# Fitting an antibody to a charged surface of methionine–tRNA ligase

How does an antibody grip a surface that water already suits so well? This site on methionine–tRNA ligase mixes basic and acidic side chains with exposed backbone and hydrophobic patches. Covering a polar group costs it water, so a binder must offer something in exchange.

The target sequence is: MSQENSNPPANSGVPSQDVEGSRITIEDFSRIQMRVGQIVEAEKVAGSRKLMKLRVDIGDEVRQVVAGIAEAYDSATLLNRKVVVVVNLKPARLMGVESNGMIVAASVDGRPVLATFTEEVPNGSLLK

The starting antibody variable domains are: VH: EVTLKESGPALVKPTQTLTLTCTFSGFSALKYGAVAGWIRQPPGKALEWLANIDLINAGVYNPSLKNRLTISKDTSKNQVVLTMTNMDPVDTATYYCARDDDEEGMVWGQGTMVTVSS VL: DIQMTQSPSSLSASVGDRVTITCLASEDVKDSFAWYQQKPGKAPKLLIYAASNLKSGVPSRFSGSGSGTDYTLTISSLQPEDFATYYCQQSLFGKWTFGGGTKVEIK

Numbering runs sequentially along each chain. All structures and binding outcomes here are computed rather than measured. Each step is compared with the working design, the best variant so far.

## Heavy-chain isoleucine 56 to leucine and aspartate 102 to glutamate

What would you anticipate from mutating heavy-chain isoleucine 56 to leucine and aspartate 102 to glutamate? The prediction is an improvement, and both mutations enter the working design.

In the third heavy-chain loop, Asp102 already forms a salt bridge with target Arg49, hydrogen-bonds to Ser48 and the Arg49 backbone, and touches Met95. Glutamate, one methylene longer, keeps these contacts, adds a hydrogen bond to the target's Lys50 backbone, and rests against Arg49 and Leu51. As the antibody shifts, the backbone of heavy-chain Asp101 also bonds to Arg49. Leu56, in the second heavy-chain loop, only grazes target Met102, where isoleucine had no steady contact. Longer reach is a plausible explanation, but this step cannot separate the mutations.

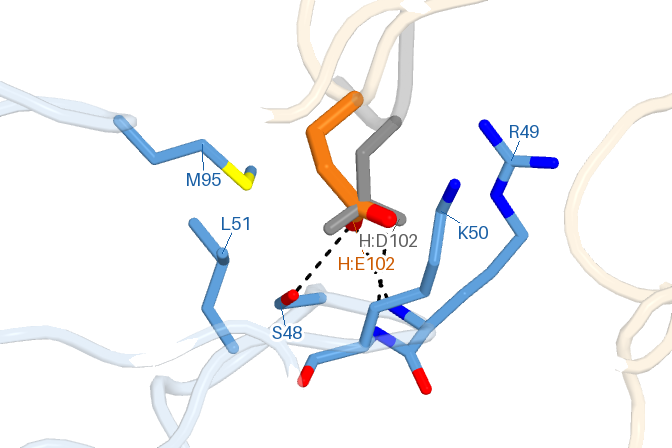
Heavy-chain aspartate 102 to glutamate, with the old side chain gray, the new one orange, and target Ser48, Arg49, Lys50, Leu51 and Met95 blue. Only one of the repeated predictions is pictured each time, with dashes for its possible hydrogen bonds; some don't hold up in repeat predictions, and the text doesn't count them.

## Heavy-chain glutamate 102 to valine

Is heavy-chain glutamate 102 to valine expected to increase affinity? No, a large decrease is expected, so glutamate stays.

Short, branched and nonpolar, valine makes no lasting target contact. Glutamate's whole network disappears, along with the neighboring Asp101 backbone bond. Because this mutation comes alone, it shows how much the predicted interface depends on position 102.

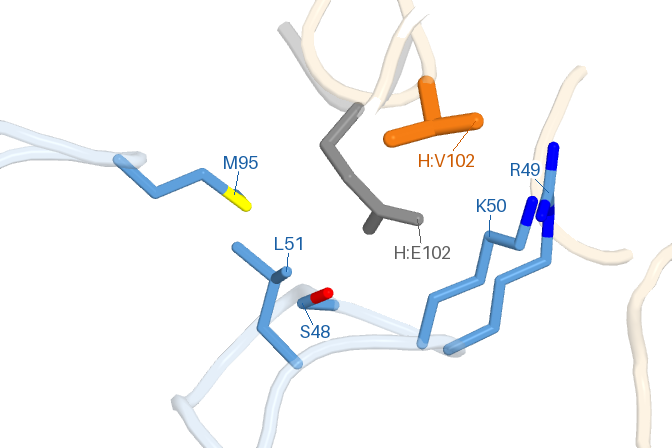
Heavy-chain glutamate 102 to valine, with target Ser48 through Leu51 and Met95.

## Heavy-chain glutamate 102 to glutamine and light-chain phenylalanine 93 to isoleucine

Heavy-chain glutamate 102 to glutamine with light-chain phenylalanine 93 to isoleucine: good idea or bad? Predicted binding drops sharply, and neither is kept.

Glutamine preserves length but removes the charge facing target Arg49. Isoleucine removes a ring in the third light-chain loop that nestles against target Glu71, Ala72, Gly110, Arg111 and Pro112. Either loss could matter, but the antibody cannot be placed reliably, so its new contacts are unknown.

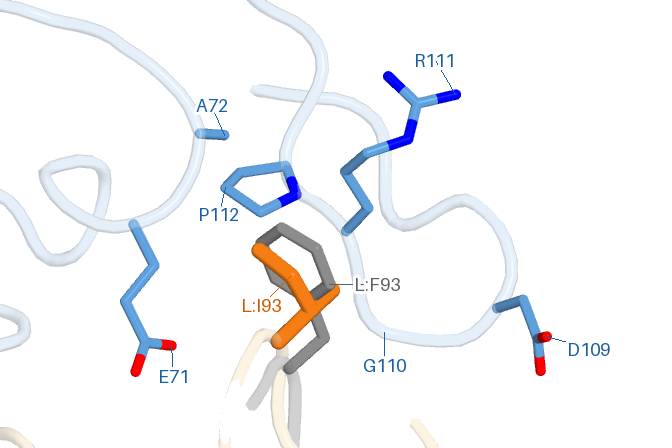
Light-chain phenylalanine 93 to isoleucine, with target Glu71, Ala72 and Asp109 through Pro112.

## Heavy-chain aspartate 100 to arginine and glutamate 102 to histidine

Do heavy-chain aspartate 100 to arginine and glutamate 102 to histidine make a better binder? No, a far worse one is predicted, and the working design stands.

Both acids formed salt bridges with target Arg49. Arginine reverses one charge and histidine removes the other, plausibly turning attraction into repulsion. No trustworthy arrangement of the complex emerges to confirm this.

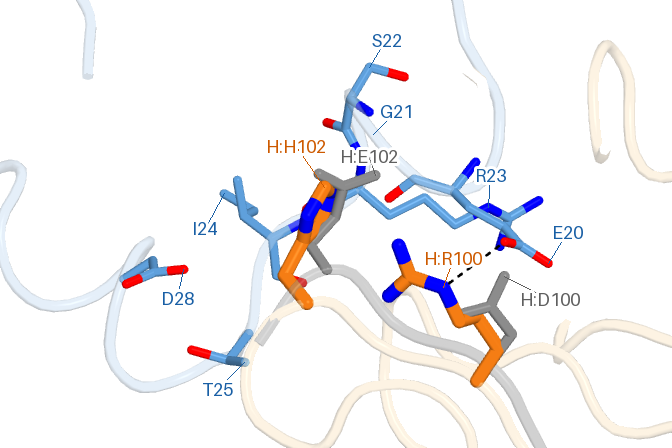
Heavy-chain aspartate 100 to arginine and glutamate 102 to histidine, with the old binder laid onto the new pose and target Glu20 through Thr25 and Asp28 drawn.

## Heavy-chain glutamate 102 to aspartate and light-chain leucine 92 to tyrosine

True or false: heavy-chain glutamate 102 to aspartate with light-chain leucine 92 to tyrosine loosens binding. True, modelled binding is much weaker, and both are dropped.

Aspartate retains the salt bridge to target Arg49 but loses the backbone bonds to Arg49 and Lys50, while heavy-chain Glu103 loses its bond to the target's Met95 backbone. Light-chain Tyr92 lies against target Glu71, as leucine did. The second heavy-chain loop gains contacts with target Lys50 and Ser107, evidently without compensating. Charge without reach may be insufficient, though tyrosine could share the blame.

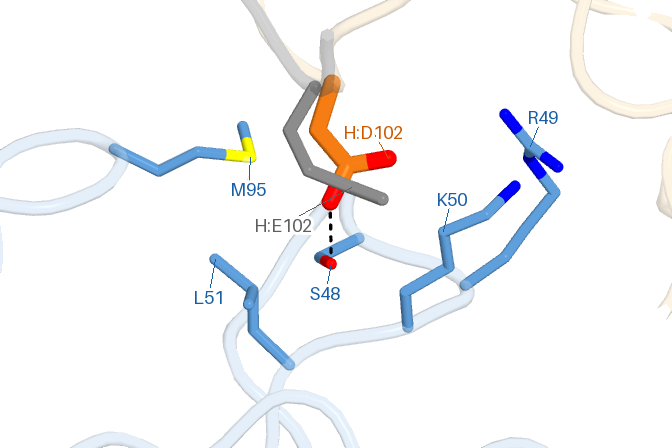
Heavy-chain glutamate 102 to aspartate, with target Ser48 through Leu51 and Met95.

## Heavy-chain valine 60 to tyrosine

In your view, does heavy-chain valine 60 to tyrosine make the antibody stick better? No, predicted binding stays roughly where it was, and valine remains.

From the second heavy-chain loop, valine only brushes target Asp109 and Gly110. Tyrosine leans on Gly110 and hydrogen-bonds to Ser107, and further bonds appear elsewhere as the antibody shifts. These added contacts do not explain the flat outcome.

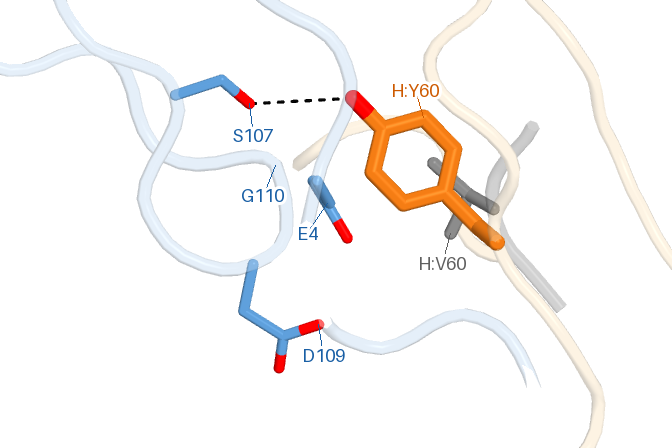
Heavy-chain valine 60 to tyrosine, with target Glu4, Ser107, Asp109 and Gly110.

## Light-chain glycine 94 to aspartate

If you tried light-chain glycine 94 to aspartate, what would you anticipate? An improvement is predicted, and Asp94 joins the working design.

Glycine, in the third light-chain loop, has no stable contact, whereas aspartate forms a salt bridge with target Lys50. Light-chain Lys30 also gains a bond to the target's Glu71 backbone. Giving Lys50 a polar partner seems to outweigh the heavy-chain losses, as Asp101 releases target Arg49 and Glu102 leaves Leu51.

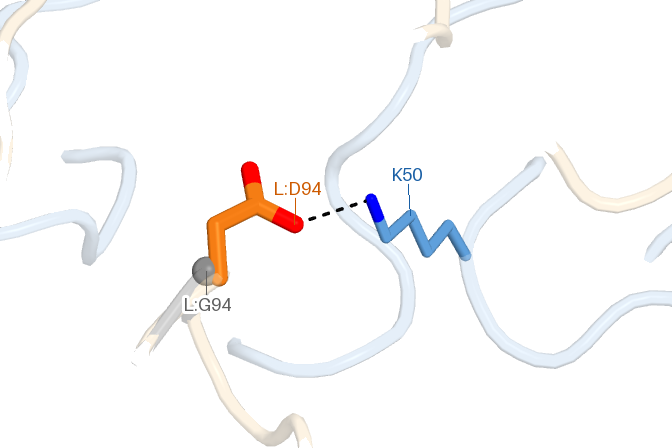
Light-chain glycine 94 to aspartate, with target Lys50.

## Light-chain aspartate 94 to phenylalanine

Should light-chain aspartate 94 to phenylalanine increase affinity? No, a decrease is expected, so aspartate stays.

The ring lies against target Lys50, but the salt bridge is gone. The heavy-chain contacts lost in the previous step return, while heavy-chain Leu56 slips off target Met102. Lysine's charged tip apparently favors a polar partner here.

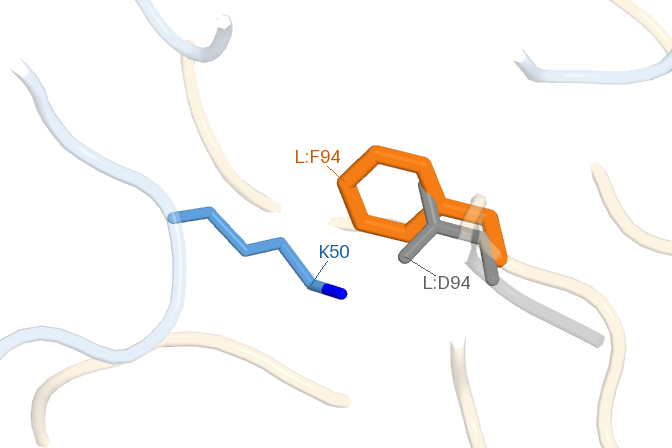
Light-chain aspartate 94 to phenylalanine, with target Lys50.

## Light-chain leucine 92 to phenylalanine

Light-chain leucine 92 to phenylalanine: good idea or bad? Neither, really. Predicted binding holds steady, and leucine is retained.

Both side chains press against target Glu71 from the third light-chain loop, and light-chain Ser32 picks up a contact with target Arg49. The ring seems to do much the same job as leucine.

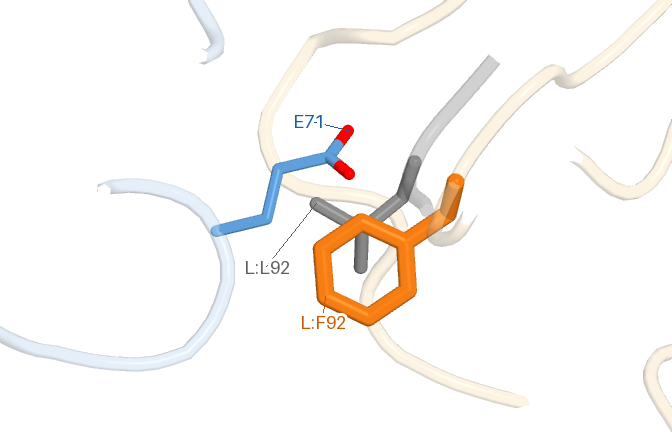
Light-chain leucine 92 to phenylalanine, with target Glu71.

## Heavy-chain alanine 58 to lysine

Does heavy-chain alanine 58 to lysine make a better binder? No, it is predicted to make a worse one, so alanine stays.

Alanine, in the second heavy-chain loop, scarcely reaches target Ser107. Lysine touches target Gly110 and bonds to its backbone, but heavy-chain Val60 loses contact with target Asp109. Accommodating a long, charged side chain may cost more than the bond repays.

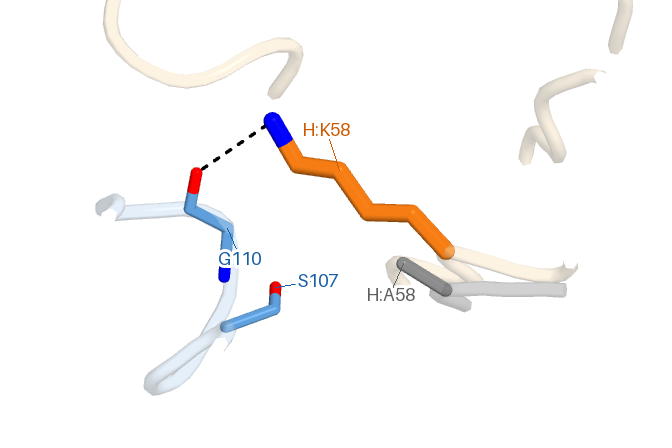
Heavy-chain alanine 58 to lysine, with target Ser107 and Gly110.

## Heavy-chain glutamate 102 to serine and light-chain lysine 95 to alanine

True or false: heavy-chain glutamate 102 to serine with light-chain lysine 95 to alanine weakens binding. True, the variant is predicted to bind less tightly and is set aside.

Serine gives up glutamate's network and merely skims target Leu51 and Met95. In the third light-chain loop, alanine loses lysine's salt bridge to target Asp109 and finds no replacement. Both losses could contribute.

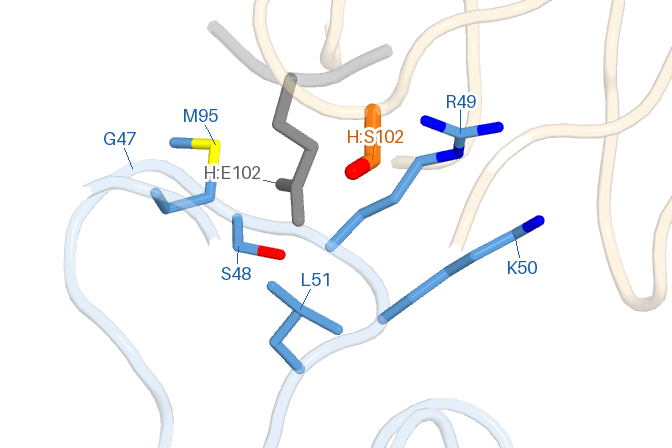
Heavy-chain glutamate 102 to serine, with target Gly47 through Leu51 and Met95.

## Heavy-chain tyrosine 32 to arginine and light-chain lysine 95 to histidine

Would you say heavy-chain tyrosine 32 to arginine with light-chain lysine 95 to histidine makes the antibody stick better? Yes, computed binding improves, and both are carried forward.

In the first heavy-chain loop, arginine preserves tyrosine's contact with target Leu94 and adds hydrogen bonds to the Val66 and Gly101 backbones. Its hydrocarbon stem and donor-rich tip suit such mixed surroundings. Light-chain His95 exchanges the salt bridge with target Asp109 for a bond to that residue's backbone. Neither mutation is tested alone, so the gain belongs to the pair.

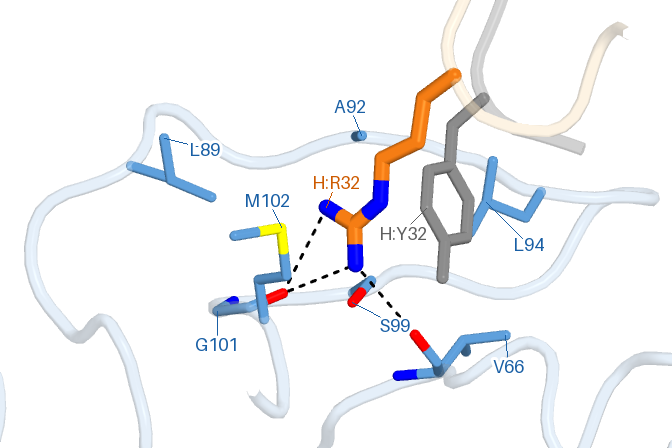
Heavy-chain tyrosine 32 to arginine, with target residues including Val66, Leu94 and Gly101.

## Heavy-chain valine 60 to isoleucine and light-chain aspartate 94 to asparagine

What would you expect from heavy-chain valine 60 to isoleucine with light-chain aspartate 94 to asparagine? Essentially no change is predicted, and neither is adopted.

Isoleucine touches target Gly110 instead of Asp109, and asparagine holds target Lys50 through a hydrogen bond instead of a salt bridge. A neutral polar partner may suffice, although isoleucine or rearranged contacts elsewhere could mask a loss.

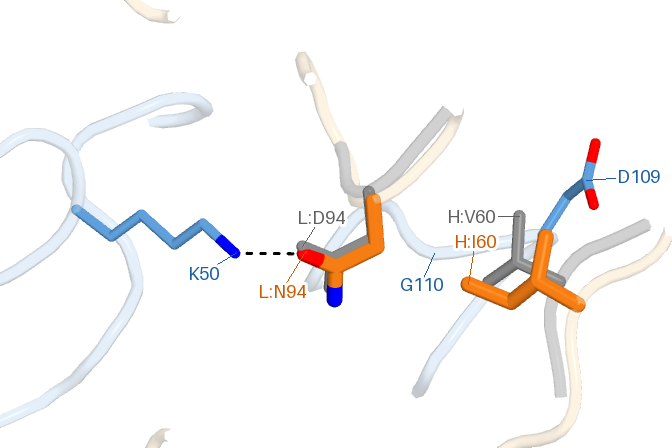
Heavy-chain valine 60 to isoleucine and light-chain aspartate 94 to asparagine, with target Lys50, Asp109 and Gly110.

## Heavy-chain glutamate 102 to phenylalanine

Is heavy-chain glutamate 102 to phenylalanine expected to raise affinity? No, a decrease is expected, and glutamate remains.

The ring settles against target Lys50, Leu51 and Met95 but supplies none of glutamate's hydrogen bonds or its salt bridge. Bulk apparently cannot replace that polar network.

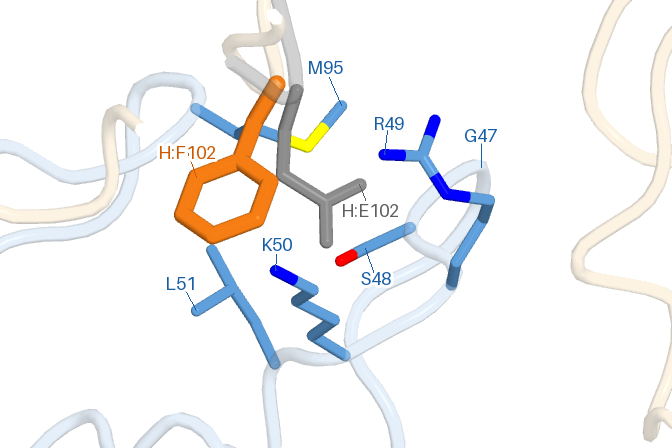
Heavy-chain glutamate 102 to phenylalanine, with target Gly47 through Leu51 and Met95.

## What does this target want?

The best design comes from step 12 and is predicted to bind far better than the start, with a confidently modelled interface. It carries heavy-chain Arg32, Leu56 and Glu102 and light-chain Asp94 and His95.

Its sequence is: VH: EVTLKESGPALVKPTQTLTLTCTFSGFSALKRGAVAGWIRQPPGKALEWLANIDLLNAGVYNPSLKNRLTISKDTSKNQVVLTMTNMDPVDTATYYCARDDEEEGMVWGQGTMVTVSS VL: DIQMTQSPSSLSASVGDRVTITCLASEDVKDSFAWYQQKPGKAPKLLIYAASNLKSGVPSRFSGSGSGTDYTLTISSLQPEDFATYYCQQSLFDHWTFGGGTKVEIK

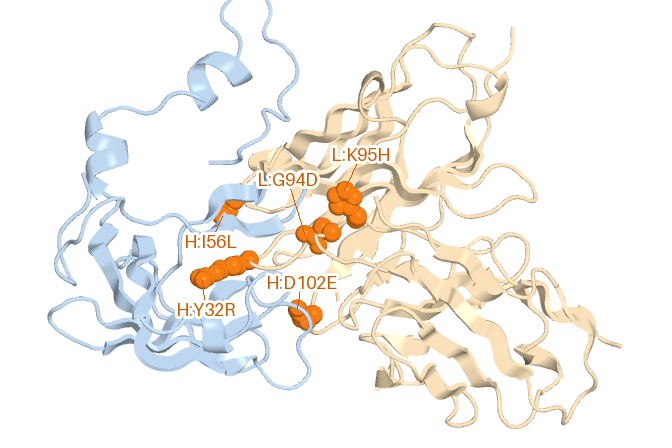
The whole final complex, with the target pale blue, the binder pale orange, and side chains that differ from the start as orange spheres.

Above all, the predictions favor acids facing the target's Ser48–Lys50 loop. Heavy-chain Glu102 combines charge with reach to the backbone, heavy-chain Asp100 also pairs with target Arg49, and light-chain Asp94 engages target Lys50, where asparagine may also serve.

Around that center, they favor heavy-chain Arg32 together with light-chain His95, both bonding to target backbone. Light-chain Phe93 supplies broad aromatic packing, though its contribution is never isolated. Light-chain position 92 accepts leucine or phenylalanine, and heavy-chain position 60 tolerates larger side chains without benefit.

The predictions argue against shortening or neutralizing heavy-chain Glu102, replacing the acids facing target Arg49 with basic residues, and placing phenylalanine at light-chain 94 or lysine at heavy-chain 58. They favor side chains matched to their partners in polarity and reach over those that merely add contacts.